The starting design is a 74-residue minibinder that lies along a helix of its target, a bacterial Tox-SHH domain-containing protein.

Target sequence: MRKGEINYVHFNKTHKDSLPKPKGDGPNGGRLQSHHGLQQEWVKNNFSQYGYDSKLAPTITVETGKGLPHTIITNAQTARRNERVASGVGKWSTTLQEEMQFMVGDLTKAGFSRDTTSQVLEQQYKMLDKLGVKYERIDY

Starting design: QGLSDDEDVEDIIEFTARTLRADRERFERAGYDLSSEAGRERYFRDLVIEPFDEADDFEFTPEELARFRRLLGF

Backbone model:
């Protein structure tokens, strides 16, 4: 995996202010897209009581394309989600703790450093703290 | 300008369609009526449109959606 990830990874306080913008060519021939720490639909199904607004949530800008980080993450998310539906346990039935652990695992599988993964988690924790959500920090 | 939109998401489309198709009978037992247009529309919305529209902050183009449907056998 790339060692120069900081050139296209950006920790945004809001989705609307993503930098680099989640559009256009990536440094490896793919397309830059915004990626949320907590998936927007998961939040809609599990966090309605907190007023969690995904447009204000932290994102990173990552690259989509064959063998590139965002494609790896997306396919892992899809496989887990569709298995839950096929098993009848509910498409968004995961807990917050499970989703944060998947976030770490997906970033690791996509080749991001521990430092980058930690920064993604820290931004997510700041939003959870601001909203009064209870969670346990991920040990990885 | 790098890879085209089709090439950028093609691996996602193929992976998703292949895995969904492999579990077709399980989804039918889970309550998706794939013999009717309404049932197929619910299935496509629940498993393709909503998750990708919300999780990855992008929309599939009409051509990509048509390819998705073809790969699923619709």

The binder's first helix follows the target helix from T71 to S87. Its second helix reaches target V85 and K91, and the loop that follows runs past target E41, H70 and Q33. All structures and effects described here are computed predictions, and real binding may differ. Each mutant is made from the running best, initially this design, and mutations always refer to the binder.

## Mutant 1: F15V+T19H+R26Y

All three sites lie in the first helix. F15 rests on target N75 and A79, and T19 grazes target N82. R26 forms a salt bridge with target E83, lies against A86 and hydrogen-bonds to S87. F15V+T19H+R26Y is a large predicted loss for binding. No reliable pose emerges. A smaller packing surface and a missing salt bridge are plausible causes, but their effects cannot be separated.

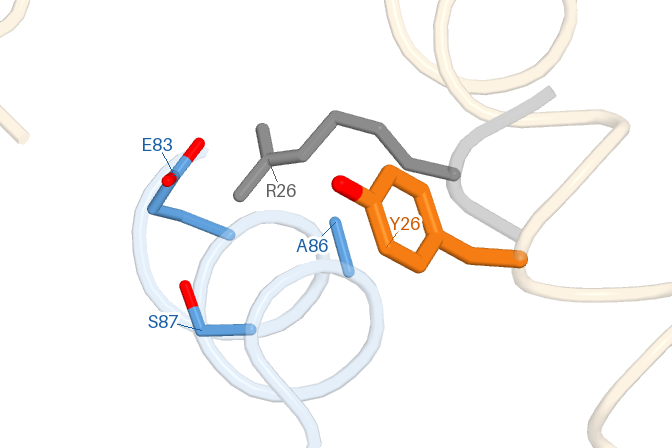
R26Y beside target E83, A86 and S87, with the old side chain gray, the new one orange and target residues blue. Each close-up shows one of several predicted models, with close polar atoms joined by dashes; the text goes by what most predictions agree on, which may be fewer bonds.

## Mutant 2: D8W+T16L+F27Y

In the first helix, D8 pairs with target R31, T16 meets target T78, and F27 covers target N82, V85 and A86. The mutant carrying D8W+T16L+F27Y is expected to bind more loosely than the running best. Its placement is uncertain. Every side chain grows, so crowding may add to the loss of a charge pair.

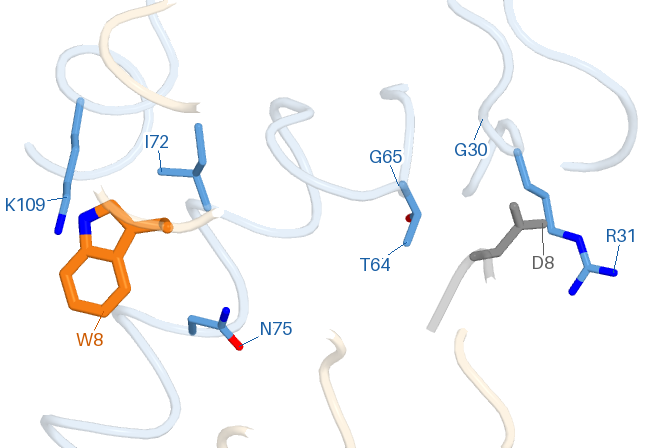
D8W laid onto the earlier pose, near target R31, T64 and G65.

## Mutant 3: R26L

R26L changes only the arginine that reaches target E83, A86 and S87. With it, the binder's modelled hold loosens greatly, and no dependable pose remains. Leucine could still cover an alanine, but offers neither charge nor a side-chain hydrogen bond, which suggests that the polar contacts matter.

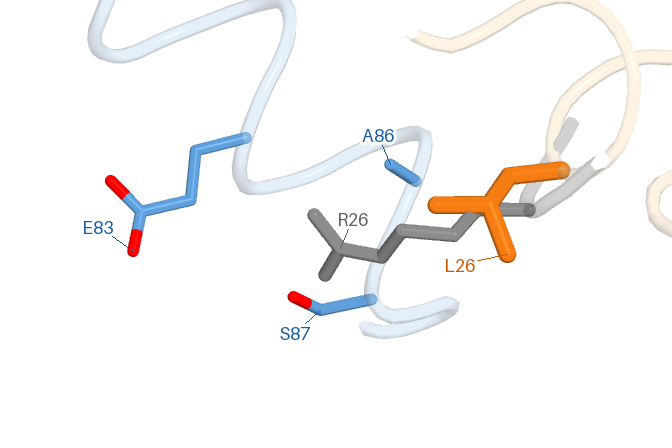
R26L beside target E83, A86 and S87.

## Mutant 4: E50I

Binder loop residue E50 forms a salt bridge with target K91 while sitting near the like charge of target E41. Relative to the running best, E50I makes the predicted interaction much weaker. The complex is poorly defined, but losing the lysine's partner may cost more than relieving the repulsion saves.

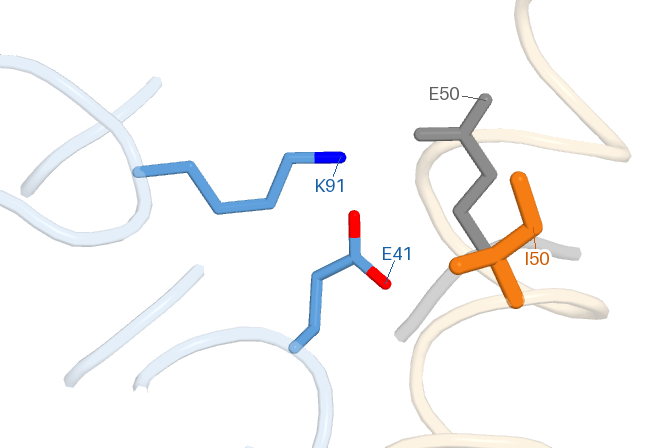
E50I with target E41 and K91.

## Mutant 5: T19Y+P51Y+F58S

T19 skims target N82, while in the binder's loop P51 nestles against target R81 and W92, and F58 against target Q33. For T19Y+P51Y+F58S, the prediction is greatly weakened binding. The binder cannot be placed with confidence. Replacing a rigid proline and removing an aromatic ring may together unsettle the loop.

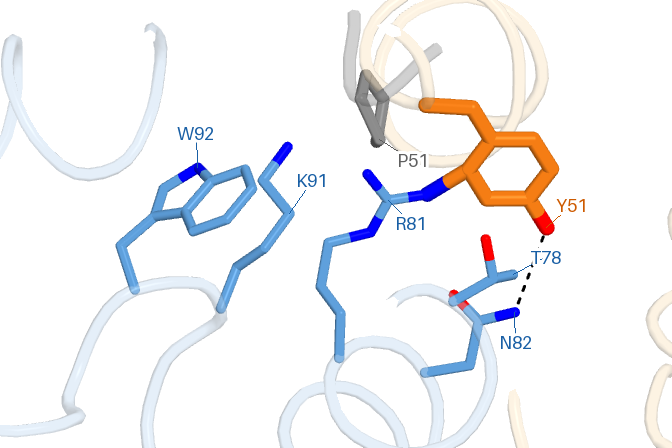
P51Y among target R81, K91 and W92.

## Mutant 6: R26K

R26K keeps a positive charge at the site facing target E83, A86 and S87. It is a predicted loss for binding, though a milder one than R26L. The pose is again unreliable. Charge seems to do part of the job, while arginine's longer reach and branched guanidinium group may let it engage target E83 and S87 together.

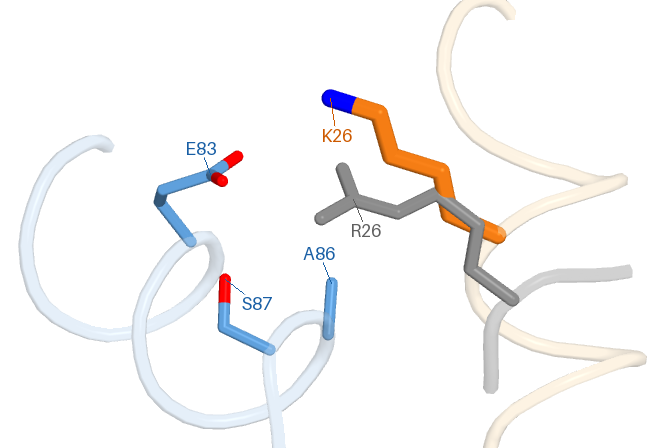
R26K beside target E83, A86 and S87.

## Mutant 7: D56E

Binder loop residue D56 hydrogen-bonds to target H70 and T74. D56E lengthens it by one methylene, and the result is predicted to be a tighter binder than the running best. E56 makes no steady target contact, and binder D11 loses its packing against target T71. These contacts do not explain the gain. D56E is carried forward.

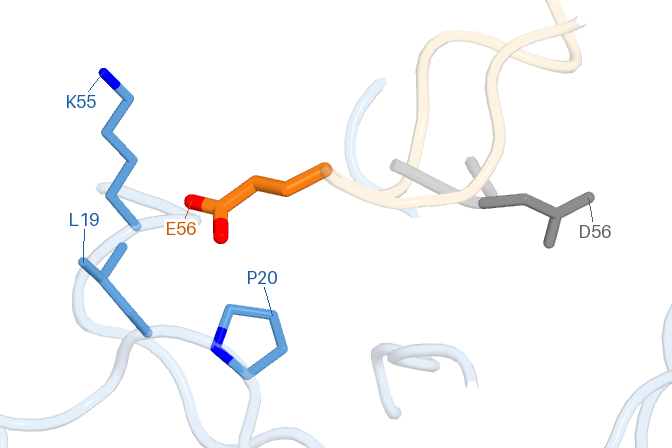
D56E with target L19, P20 and K55, the old binder laid onto the new pose.

## Mutant 8: D11E+I12V+F58Y

In the running best, D11 touches target K66, I12 sits on target T71 and T74, and F58 meets target Q33 and T74. With D11E+I12V+F58Y, the computed hold on the target loosens sharply. No clear pose shows why, although the shorter valine may leave a gap over the two threonines.

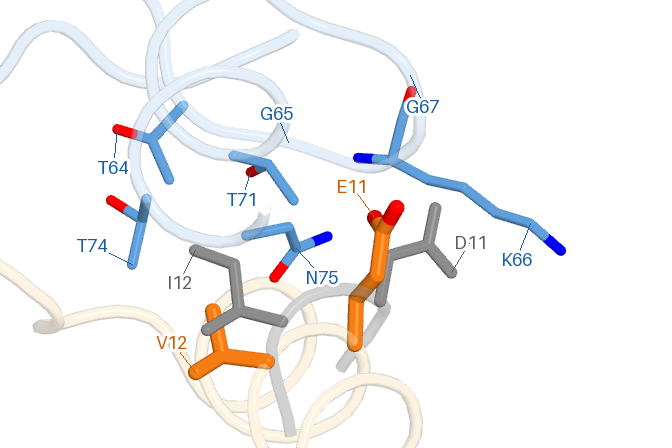
D11E and I12V near target K66, G67, T71 and T74.

## Mutant 9: V9M+I12V+L47W

V9 brushes target T64, I12 covers target T71 and T74, and L47 in the second helix leans on target V85. Relative to the running best, V9M+I12V+L47W makes the modelled interaction far weaker. The arrangement is unresolved. I12V recurs here, but a tryptophan too bulky for the leucine's space could equally be responsible.

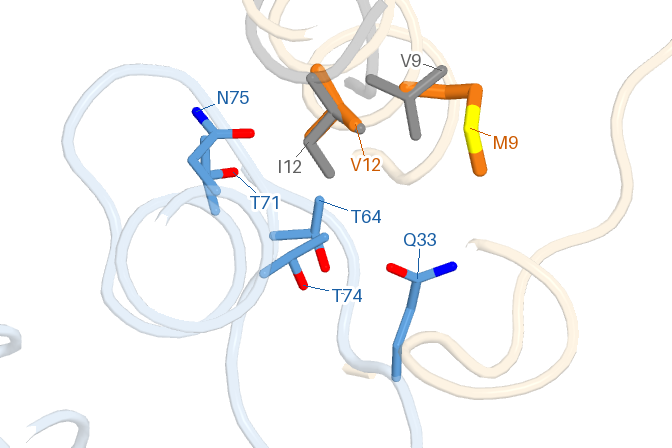
I12V and V9M laid onto the earlier pose, near target T64, T71 and T74.

## Mutant 10: T19S+L47T+E50N

T19 lightly touches target N82, L47 contacts target V85, and E50 lies against target E41 while pairing with K91. For T19S+L47T+E50N, predicted binding is much weakened. There is no trustworthy pose, but reduced hydrophobic cover and the lost salt bridge could both contribute.

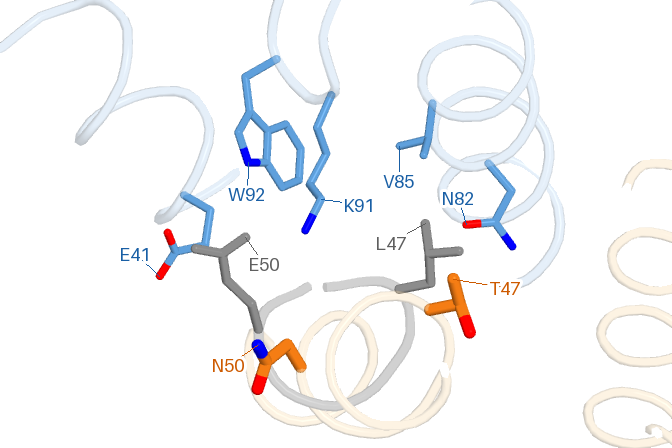
L47T and E50N with target E41, V85 and K91.

## Mutant 11: L3E+D8H+F15W

L3, near the binder's amino terminus, has no steady partner on the target. D8 rests against target R31, and F15 spans target N75, T78 and A79. L3E+D8H+F15W is a large computed loss for binding, and the binder's position becomes uncertain. The larger indole may fit poorly against the target helix, and histidine removes a negative charge beside an arginine.

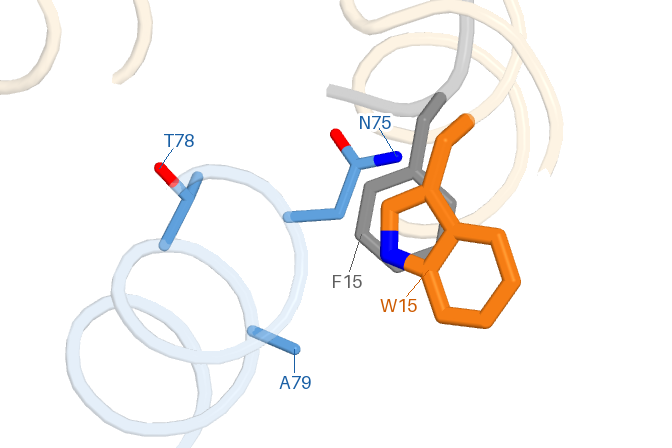
F15W beside target N75, T78 and A79.

## Mutant 12: R26F+L47F+F52K

R26 engages target E83, A86 and S87, L47 meets target V85, and loop residue F52 lies on target T74. The binder bearing R26F+L47F+F52K is expected to be far looser than the running best, and it finds no convincing pose. Losing the arginine could suffice, given the earlier single mutants, so little can be concluded about the other sites.

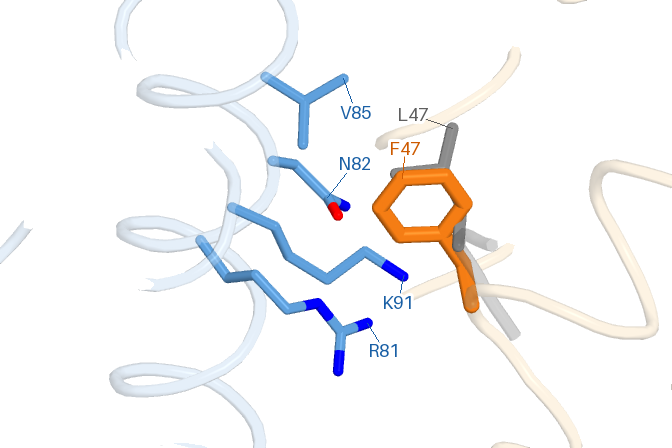
L47F among target R81, N82, V85 and K91.

## Mutant 13: R26L

R26L now appears alongside E56, in a design where R26 still contacts target E83, A86 and S87. With this mutation, the predicted hold again loosens greatly, leaving the pose undefined. The altered loop apparently does not reduce the need for arginine.

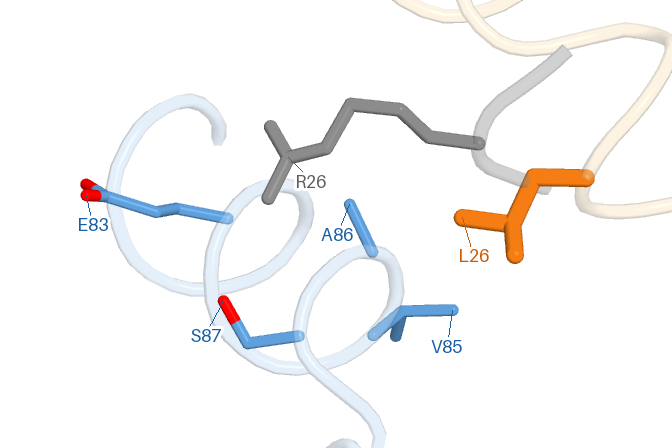
R26L with target E83, V85, A86 and S87.

## Mutant 14: F58Y

F58Y adds a hydroxyl to the loop ring that rests on target Q33 and T74. Relative to the running best, it makes the computed interaction much weaker. The pose shifts, and Y58 lies against target R31 and Q33. Binder E64 gains a salt bridge with target R31, while binder D57 loses a backbone hydrogen bond to target Q33. In this setting, the hydroxyl seems to displace the ring from target T74.

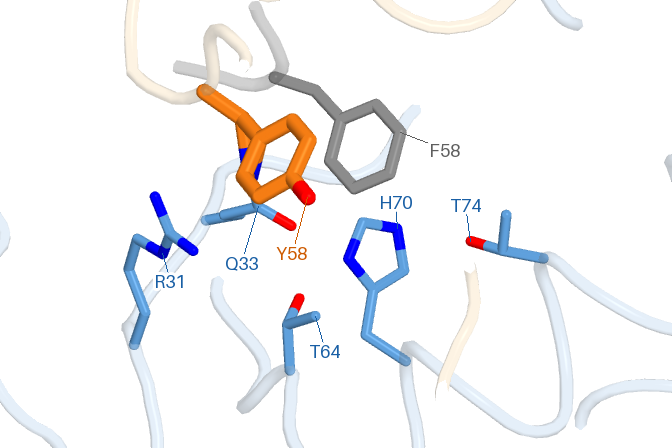
F58Y among target R31, Q33, H70 and T74.

## Mutant 15: T16L+D46Y+E50H

T16 touches target T78. D46 in the second helix has a backbone hydrogen bond to target K91, the lysine with which binder E50 pairs. For T16L+D46Y+E50H, the forecast is severely weakened binding. No pose is dependable, but removing two acids near that lysine probably spoils the local charge match.

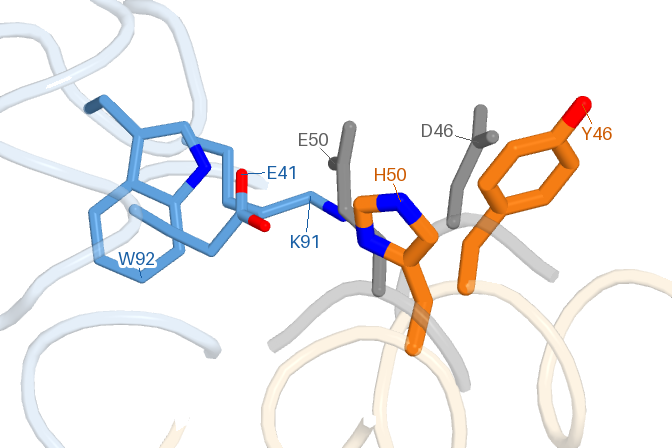
E50H and D46Y near target E41, K91 and W92.

## Mutant 16: D11E+Y43F+F58Y

The running best still carries only D56E. Its D11 touches target K66, Y43 in the second helix has no steady target contact, and F58 meets target Q33 and T74. D11E+Y43F+F58Y is a large predicted gain for binding, and all three mutations are carried forward.

E11 hydrogen-bonds to the backbone of target G67 and rests on T71. Y58 lies against target Q33, H70 and T74 and hydrogen-bonds to the latter two, once the partners of binder D56. Yet F58Y fares badly alone, and also with D11E+I12V. The longer E11 may help seat the binder so that the hydroxyl finds its partners, provided I12 remains, or Y43F may adjust the binder's own packing. No single mutation can take the credit.

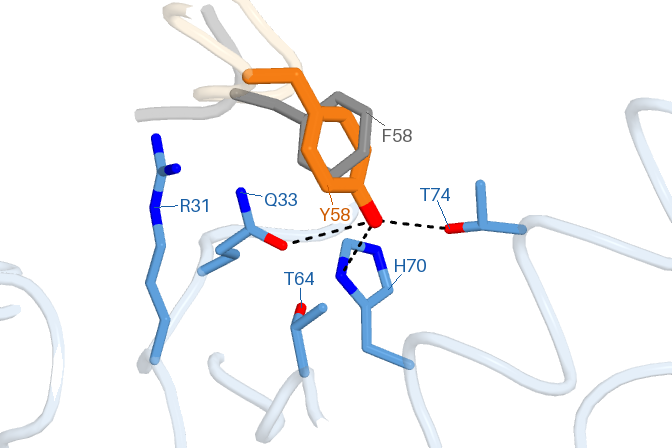
F58Y with target Q33, T64, H70 and T74.

## Mutant 17: D5L+E11D+E56P

D5, in the binder's opening loop, has no steady target contact. E11 reaches target G67 and T71, and E56 grazes target H36, Q39, Q40 and H70. D5L+E11D+E56P gives a binder predicted to be looser than the running best.

The pose shifts. L5 remains without a partner, D11 only brushes target K66, T71 and N75, and P56 meets target H15. Binder Y58 loses both its packing and its hydrogen bond with target H70. Aspartate may be too short to reach the target backbone, though proline could also redirect the loop.

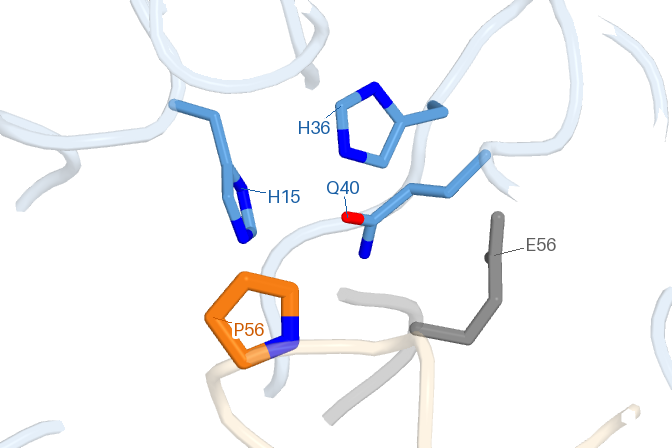
E56P with target H15, H36 and Q40, the old binder laid onto the new pose.

## Mutant 18: L47G+D57L+E59R

L47 covers target V85. In the loop, D57 lies against target Q33 with a backbone hydrogen bond, and E59 skims target K23. With L47G+D57L+E59R, the expected hold loosens greatly, and no reliable complex is found. Glycine removes a hydrophobic side chain and may destabilize the helix, while arginine could repel the nearby lysine.

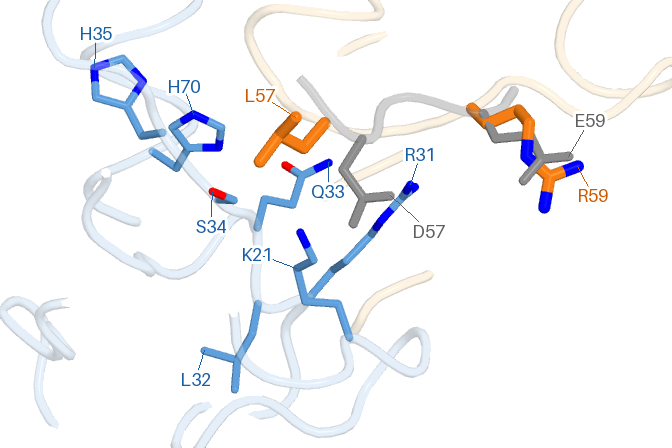
D57L and E59R laid onto the earlier pose, near target K21, R31 and Q33.

## Mutant 19: E11V+T19N+E50Y

E11 bonds to the backbone of target G67, T19 just reaches target N82, and E50 pairs with target K91. Relative to the running best, E11V+T19N+E50Y makes the predicted interaction far weaker. The pose is uncertain, but losing both carboxylates is a likely cause, consistent with E50I alone.

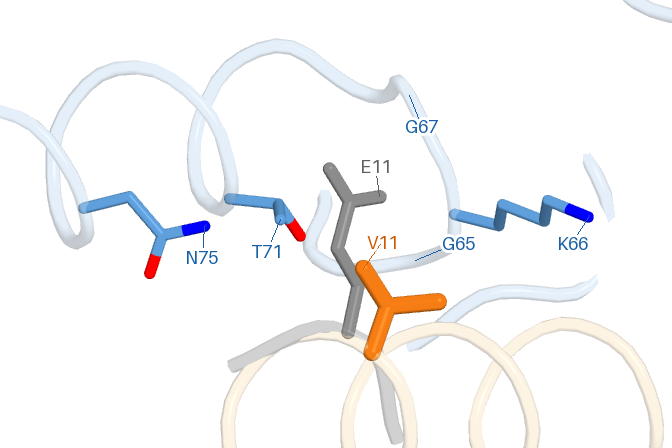
E11V laid onto the earlier pose, near target K66, G67 and T71.

## What the target favors

The best design overall is mutant 16, which carries D11E+Y43F+D56E+F58Y. Its interface is modelled with confidence, and it is predicted to bind far better than the start.

Final design: QGLSDDEDVEEIIEFTARTLRADRERFERAGYDLSSEAGRERFFRDLVIEPFDEAEDYEFTPEELARFRRLLGF

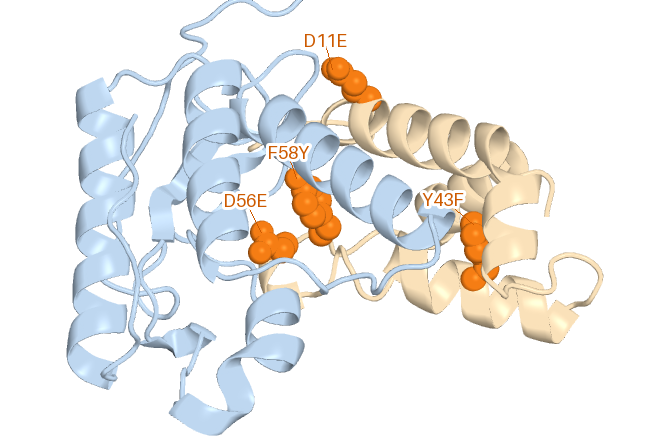
The final complex, with the target pale blue, the binder pale orange and side chains that differ from the start as orange spheres.

The predictions favor a largely hydrophobic strip along the target helix: binder I12 on target T71 and T74, F15 on target N75 and A79, F52 on target T74, and F27 and L47 around target V85. Resizing these side chains is disfavored, although that evidence comes only from combined mutations.

The clearest preferences are for two charged binder residues. Position 26 favors arginine, facing target E83 and S87, and even lysine falls short. Position 50 favors glutamate for target K91, despite the nearby target E41. Hydrophobic replacements are best avoided at both.

At the other end of the interface, the predictions favor a glutamate at binder position 11 that reaches the backbone of target G67, and a tyrosine at 58 that bonds to target H70 and T74. These are best kept together with binder F43 and E56, since the same tyrosine lowers predicted binding in other settings.